The target is a predicted GNAT-superfamily acetyltransferase from Micromonospora, possibly just one domain of it. The site spans a short helical stretch, several strands and the neighbouring loops. All structures here were modelled, and every effect on binding is a prediction drawn from them, with nothing measured.

Target sequence: MSSEEQALVAEELIDSVERGRFELYRDGELVGWLYYTHLKPNRYALRHTEVESSHQHQGVAGAMVRRVFDEIRAREGTITAICPFVVEFLSRTTTYADLIDARHPGYSDRAAAESAQAKTGG

Starting binder, a 64-residue minibinder: QELSPDELFFKFIELMARLEKVGSEESIALLRKAIEEQSEEDMSDEEEYELLKRLVREMEKVLQ

Predicted complex (target, then binder):
């Protein structure tokens, strides 16, 4: 009946504080995760984005990043852009520019973020 | 030579990533909890810098 209208309702973002990552679930299945670190409350350095191998090319990373940004905004927090995907995402829109941490904005160039990521093996 | 505040912050982030690759989930969770207990929203920039120096020093010891 209304399942076509509500098929998207099964997507949920969980903040796994113990693991230091946001986790995106679809139909109860973990499909992506975004590692973060923060030194002060509500100041999120977004370090590394992963998507479950069987769910790649399905818009998971973008959907997750939007939900993470919306959540951080709701917490009145800020973002430090470390993860190359996050850097690229922020470069394509101004919607979340107000969340970028004034003291520690992170990278503004995806290539720089990718180079730094390769050095840490992460 | 002394790192700038931004350089020290990036170093802290790098060390956290390395610890998460080699450290136990339990030890990393304890580190995150300790950081949260010491950090405060009203912490001054100078206090933050001093905390970062201490954390980086401790993390380097663990990674050695």
């Amino acid at each position: 009946m209304s399942s076509e209208e509500q098929a998207l309702v099964a997507e949920e973002l969980i903040d796994s504080v113990e693991r230091g990552r946001f986790e995106l679930y679809r139909d109860g299945e973990l499909v992506g995760w975004l590692y973060y670190t923060h030194l002060k409350p509500n100041r999120y350095a977004l370090r590394h984005t992963e998507v479950e191998s069987s769910h790649q090319h399905q818009g998971v990373a973008g959907a997750m990043v939007r939900r993470v940004f919306d959540e951080i905004r709701a917490r009145e927090g800020t973002i430090t852009a470390i993860c190359p995907f996050v850097v690229e995402f922020l470069s394509r829109t101004t919607t979340y520019a107000d969340l970028i941490d004034a003291r520690h904005p992170g990278y503004s160039d995806r290539a720089a973020a990718e180079s730094a990521q390769a050095k840490t093996g992460g | 030579q002394e790192l700038s505040p931004d350089e020290l912050f990036f170093k802290f982030i790098e060390l956290m990533a390395r610890l998460e690759k080699v450290g136990s989930e339990e030890s990393i969770a304890l580190l995150r909890k300790a950081i949260e207990e010491q950090s405060e929203e009203d912490m001054s920039d100078e206090e933050e810098y001093e905390l970062l120096k201490r954390l980086v020093r401790e993390m380097e010891k663990v990674l050695q």

At the start, the binder's first helix laid F9, F10, F12, I13 and M16 across a target surface that included T37, L39, T80 and I82. Its second helix ran past target H38 and L39, and its third presented acidic side chains to target K40 and R103. Each candidate was made from the best design so far, which I'll call the parent.

In the first candidate, D45N appeared to boost predicted binding. D45, on the binder's third helix, had formed a salt bridge with target R103, and asparagine made a hydrogen bond instead while still resting against the arginine. A neutral partner of the same size apparently suited R103, perhaps because binder E48 already offered it a negative charge. N45 was carried forward.

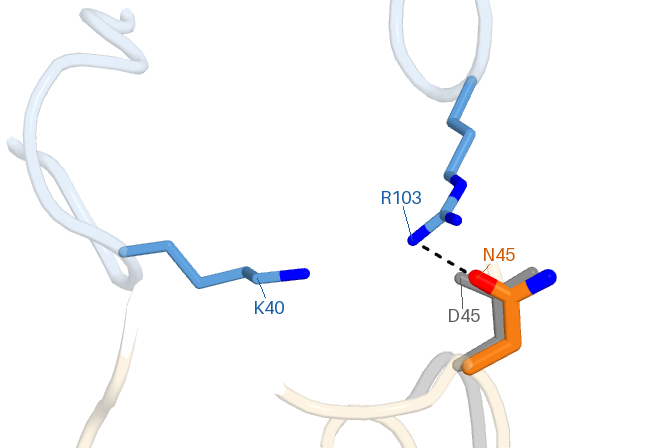
D45N near target K40 and R103, with the old side chain in gray, the new one in orange and target residues in blue. These views use one predicted model apiece and draw its polar contacts as dashes; the discussion ignores those that don't recur across predictions.

Introducing E20K and L31I together gave an improvement in modelled binding. On the first helix, position 20 traded a salt bridge with target R47 for a hydrogen bond to the backbone of target E18, a natural job for a long donor like lysine. Position 31, on the second helix, had no lasting target contact either way. The lysine is the more tempting explanation, but the changes were never separated, and both were kept.

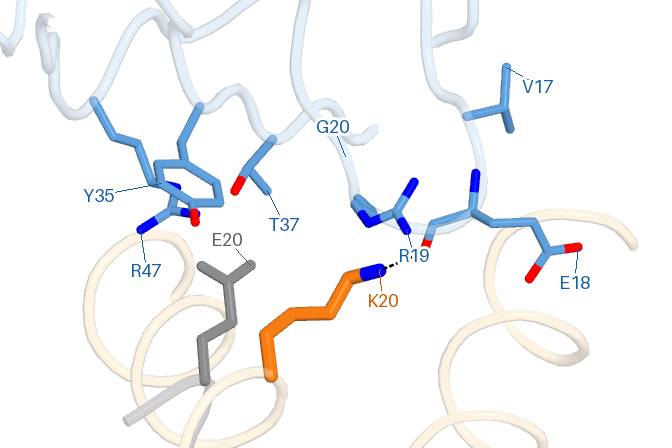
E20K with target V17, E18, R19 and R47.

When put into this parent, F12M severely impaired predicted binding. The first-helix phenylalanine had lain against target T37 and L39, whereas methionine only grazed L39. The binder shifted, bringing its F9, I13 and M16 onto that leucine but losing backbone hydrogen bonds from its K20 and S39. The slimmer side chain probably left this patch underfilled.

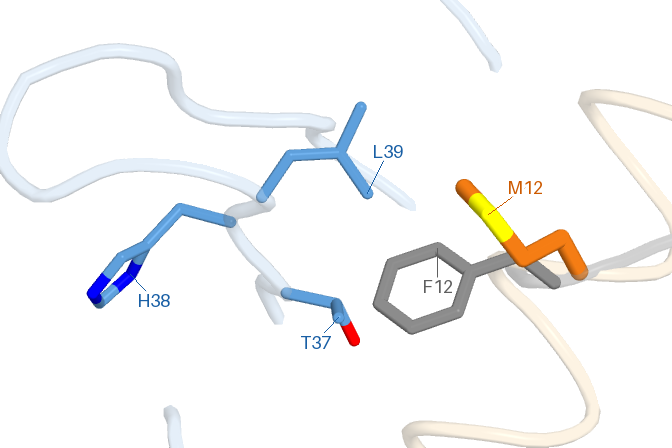
F12M beside target T37, H38 and L39.

Predicted affinity after E48N was reduced. From the third helix, glutamate had made salt bridges to target K40 and R103, hydrogen-bonded to target H104 and leaned on target L39. In a shifted pose, asparagine kept the H104 bond and some contact with R103, but neither salt bridge. Charge and reach both seemed to matter here.

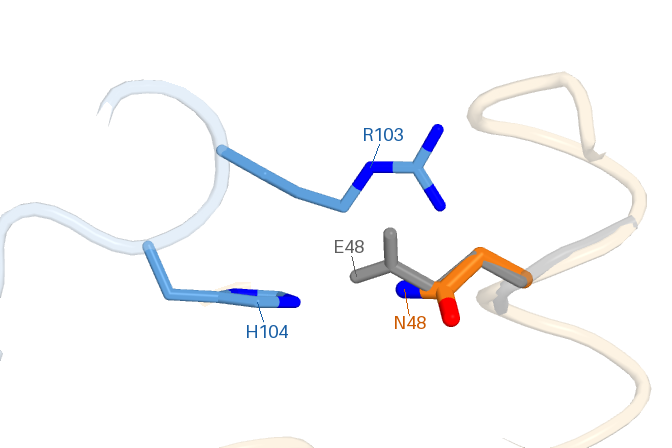
E48N near target R103 and H104, with the old binder laid onto the new pose.

K20D with M43K rendered the modelled binder less sticky. Aspartate gave up the bond to target E18 for a salt bridge with target R47. In the binder's loop, lysine retained methionine's contacts with target K40 and added a hydrogen bond to the backbone of target L39. Meanwhile binder I13 and M16 came off target T37. The new polar contacts may not have paid for what was lost, though neither change can be blamed alone.

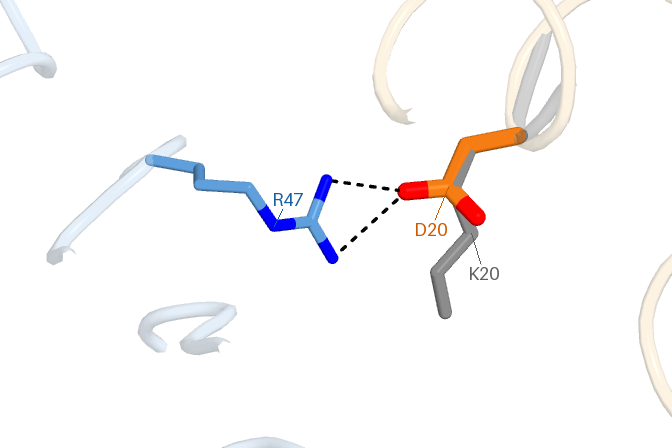
K20D and target R47, with the old binder laid onto the new pose.

The predicted effect of L8V plus S39D, judged against the parent, was about neutral. Binder position 8 made no consistent target contact before or after. On the second helix, serine's hydrogen bond to the backbone of target L39 gave way to a salt bridge between aspartate and target K40. Binder F12 and I35 each lost a packing contact, so gains and losses may have cancelled. The parent stayed.

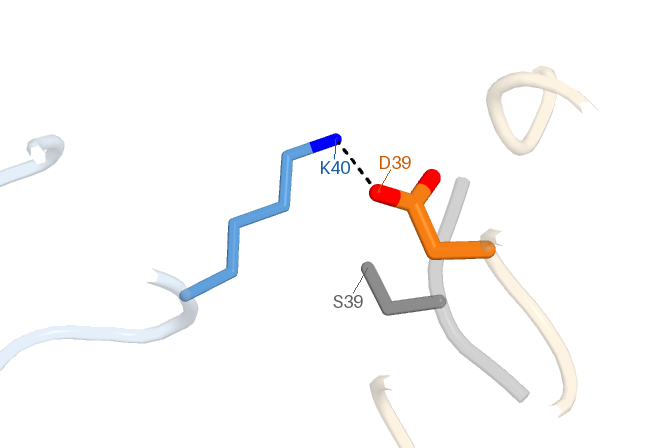
S39D and target K40, with the old binder laid onto the new pose.

E48F appeared to compromise predicted binding badly. No reliable bound arrangement emerged, so there were no new contacts to inspect. A phenyl ring cannot replace glutamate's salt bridges to target K40 and R103 or its hydrogen bond to target H104, which probably explains the result.

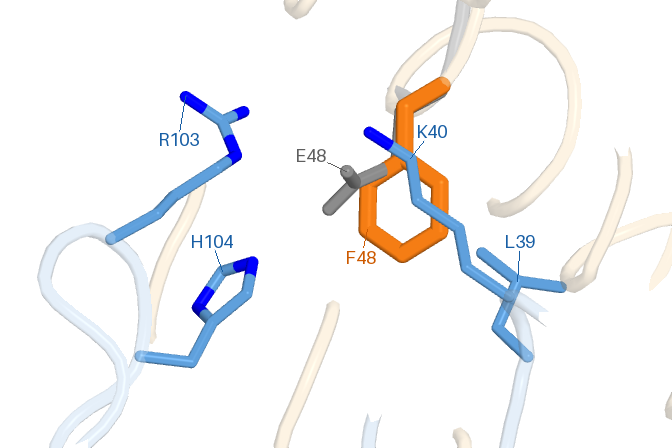
E48F among target L39, K40, R103 and H104, with the variant laid onto the earlier pose.

Combining F12M with L30E brought a decline in computed binding. This time methionine reached both target T37 and L39, as phenylalanine had, but binder I13 and M16 lost their hold on T37. Position 30, on the second helix, stayed clear of the target. The direction matched F12M alone, although the drop was smaller.

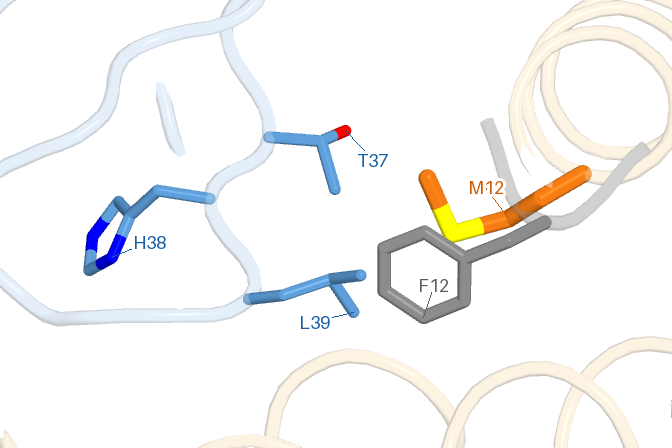
F12M with target T37, H38 and L39.

Introduced together, L30E and L52F had no clear effect on predicted binding. Position 30 again made no lasting contact. On the third helix, L52 had sat against target L39, while phenylalanine merely brushed target H104 in a shifted pose. Binder F9 picked up L39 as binder I35 let go of it, which looked like an even trade. Neither change was kept.

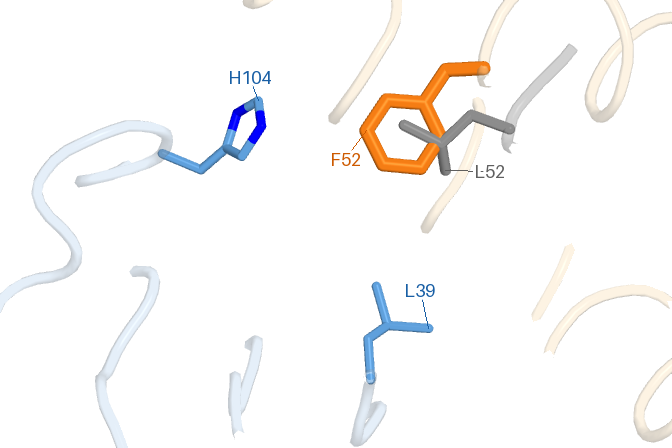
L52F near target L39 and H104.

Expected affinity after I13Y was sharply reduced, and the model could not place the binder with confidence. This first-helix isoleucine had nestled among target T37, A45 and R47. Tyrosine is much longer and carries a hydroxyl, so my reading is that it did not fit the space.

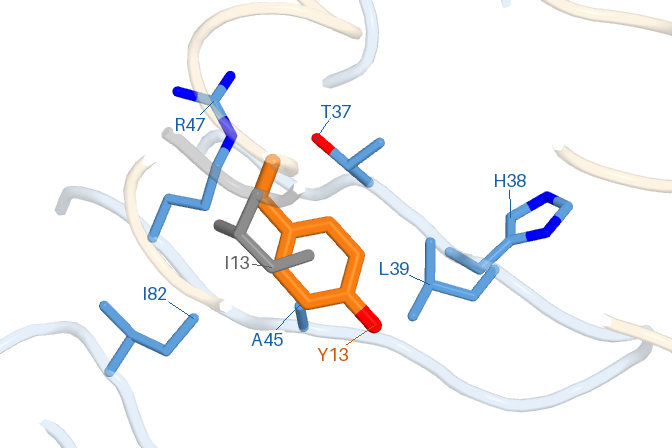
I13Y surrounded by target T37, L39, A45, R47 and I82.

N45D and E48L together left the binder far less sticky in the prediction, with no dependable pose. The first change undid the earlier gain at target R103, and the second removed the carboxylate serving target K40, R103 and H104. Aspartate at 45 had been compatible with binding in the starting model, so I suspect the leucine, although it was not tested alone.

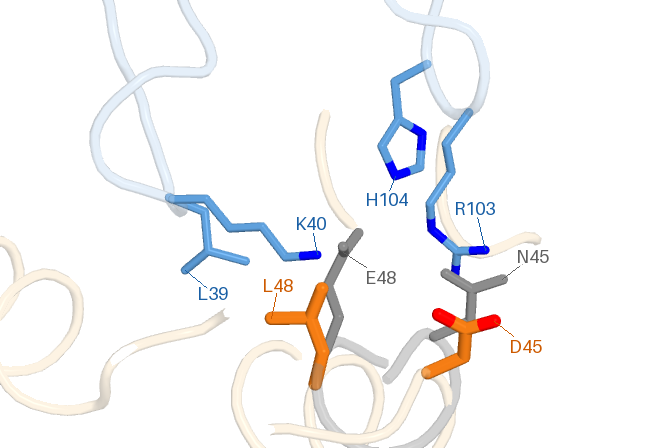
N45D and E48L near target K40, R103 and H104, with the variant laid onto the earlier pose.

Against the parent, the modelled effect of M43Q with N45W was a large reduction in binding. Binder residue 43 left target K40, and its backbone bonded to target R103 instead. Tryptophan lay against target R103 and H104 but lacked asparagine's hydrogen bond. The pose moved and binder F12 lost target T37, so the bulky ring may have displaced the binder, though the glutamine could have contributed.

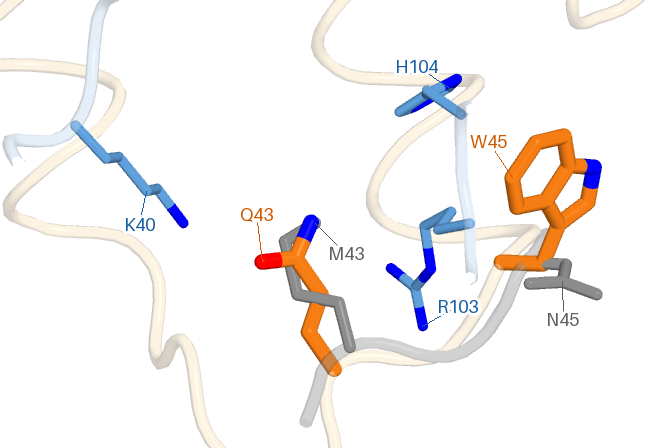
M43Q and N45W by target K40, R103 and H104, with the old binder laid onto the new pose.

F12M paired with L52F appeared to strengthen predicted binding. Methionine gave up target T37 but held target L39, and phenylalanine at 52 took over leucine's contact with that same residue. The pose shifted, and binder F9 and I13 also closed around L39. F12M alone had been very costly and L52F with L30E neutral, so the two probably complemented each other, with added bulk on the third helix making up for less on the first. This became the parent.

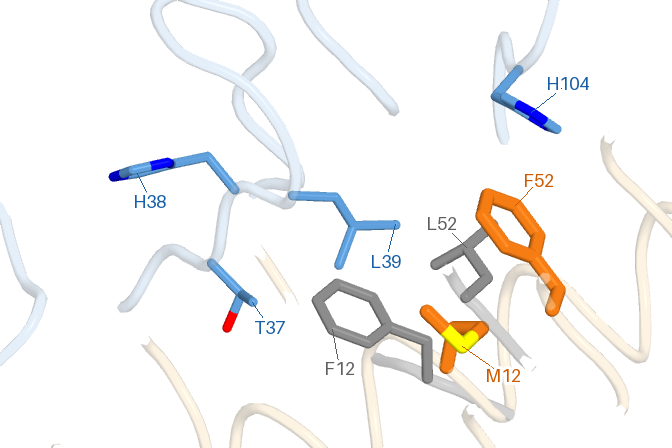
F12M and L52F around target T37, H38, L39 and H104.

Making A17S and F52L produced a steep decline in predicted binding. On the first helix, serine hydrogen-bonded to target R47, where alanine had simply packed. The restored leucine at 52 made no lasting contact with target L39 or anything else on the target, and the pose shifted. This recreated the M12 and L52 pairing that had fared badly before, supporting the idea that M12 needed F52, though the serine may share the blame.

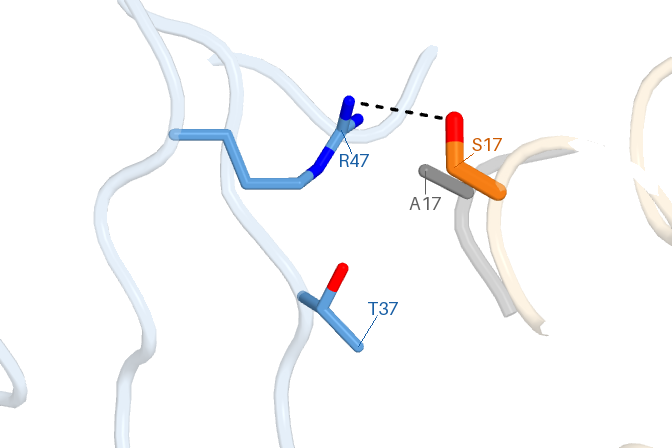
A17S beside target T37 and R47.

In this binder, M16K greatly impaired modelled binding, and no trustworthy pose was found. The first-helix methionine had been part of the nonpolar cluster around target L39. Lysine is similarly long, but burying its charge against a leucine would probably be expensive.

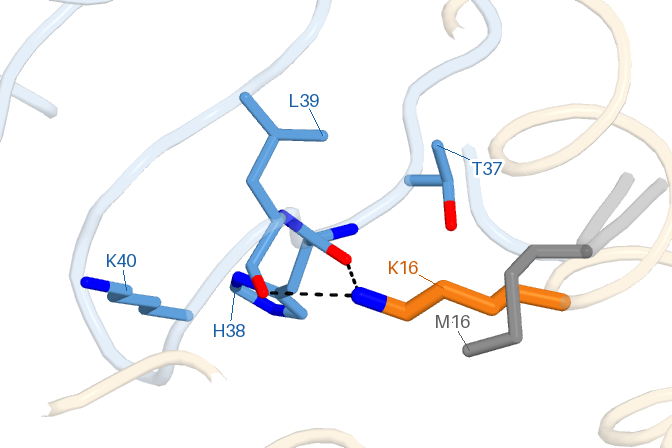
M16K near target T37, H38, L39 and K40.

Computed affinity after K20H was much lower. In this parent, lysine hydrogen-bonded to the backbones of both target V17 and E18. Histidine kept only the E18 bond and lay against target R19, while binder M12 lost target L39. Lysine's reach and positive charge plausibly suited the backbone carbonyls better than a short, mostly neutral ring.

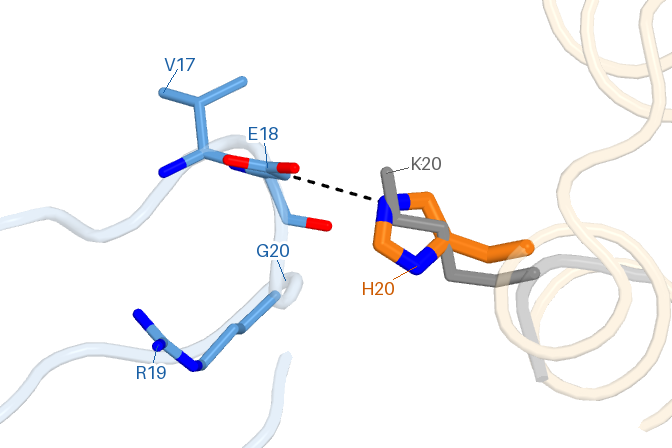
K20H with target V17, E18, R19 and G20.

N45E made the modelled binder less sticky toward the target. Glutamate touched target R103 but formed neither asparagine's hydrogen bond nor a salt bridge, and binder E48 no longer packed against that arginine. Both acids tried at 45 therefore trailed asparagine, suggesting that a second negative charge beside E48 was unhelpful.

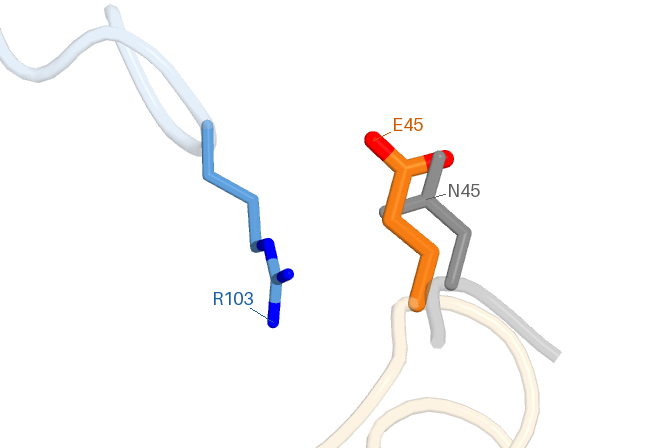
N45E next to target R103.

The predicted effect of R32Q relative to the parent was a major reduction in binding. The second-helix arginine had hydrogen-bonded to the backbone of target H38, while the shorter glutamine found no stable partner. Binder I35 and F52 also came off target L39, so that bond may have been holding the nonpolar cluster in position.

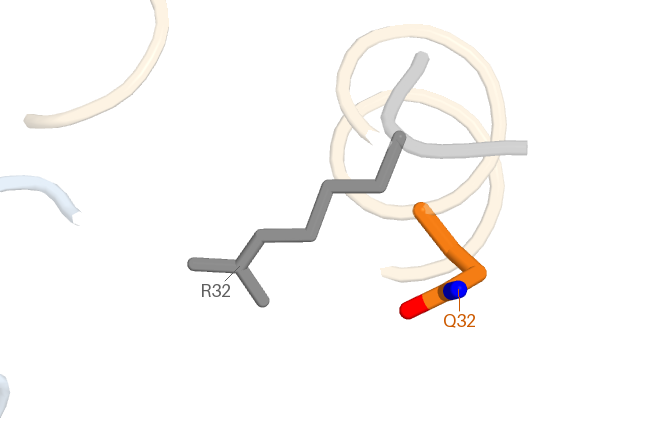
R32Q, with the old binder laid onto the new pose and no target residue close enough to draw.

S39D on its own appeared to boost predicted binding. In this parent, serine only rested against target K40, and aspartate turned that contact into a salt bridge. Binder R32 also gained a hydrogen bond to target H38. The same change had been neutral alongside L8V, when it cost serine's backbone hydrogen bond. Here that bond was already gone, which may explain the difference. D39 was kept.

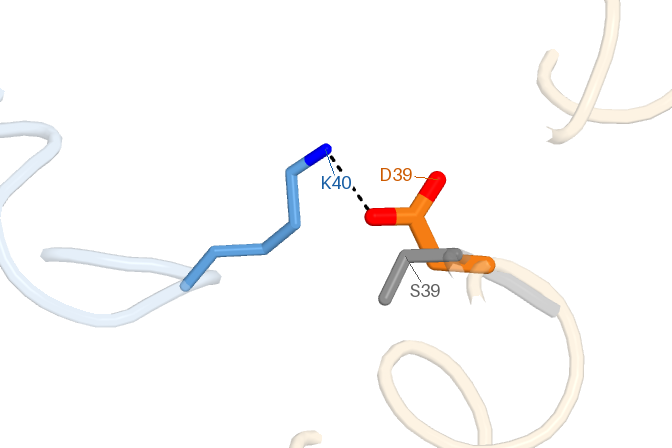
S39D facing target K40.

That candidate was the best overall, carrying F12M, E20K, L31I, S39D, D45N and L52F. It was predicted to bind far better than the starting design, with a confidently modelled interface.

Final sequence: QELSPDELFFKMIELMARLKKVGSEESIALIRKAIEEQDEEDMSNEEEYELFKRLVREMEKVLQ

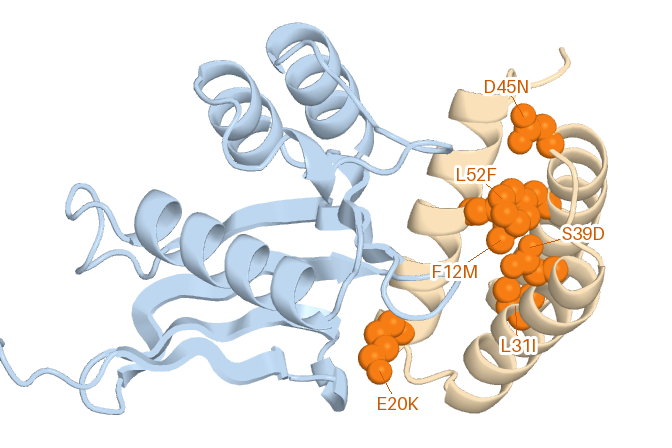
The final complex, with the target in pale blue, the binder in pale orange and side chains that differ from the start as orange spheres.

For this target, the predictions favor a close-fitting nonpolar cluster around its L39, supplied here by binder F9, M12, I13, M16, I35 and F52. Positions 12 and 52 are best chosen together, since methionine at 12 helped only alongside phenylalanine at 52. Binder F10 covered target I82, G106 and Y107 at both start and finish, but was never varied.

Around that core, the models favor long, positively charged donors aimed at the target backbone: lysine at binder position 20 for V17 and E18, and arginine at 32 for H38. The target's basic loops are best met by glutamate at 48 for R103 and H104, aspartate at 39 for K40, and a small neutral amide at 45 for R103. The things to avoid are a large ring at 13, a charge at 16, shorter side chains at 20 or 32, a second acid at 45, and loss of the carboxylate at 48.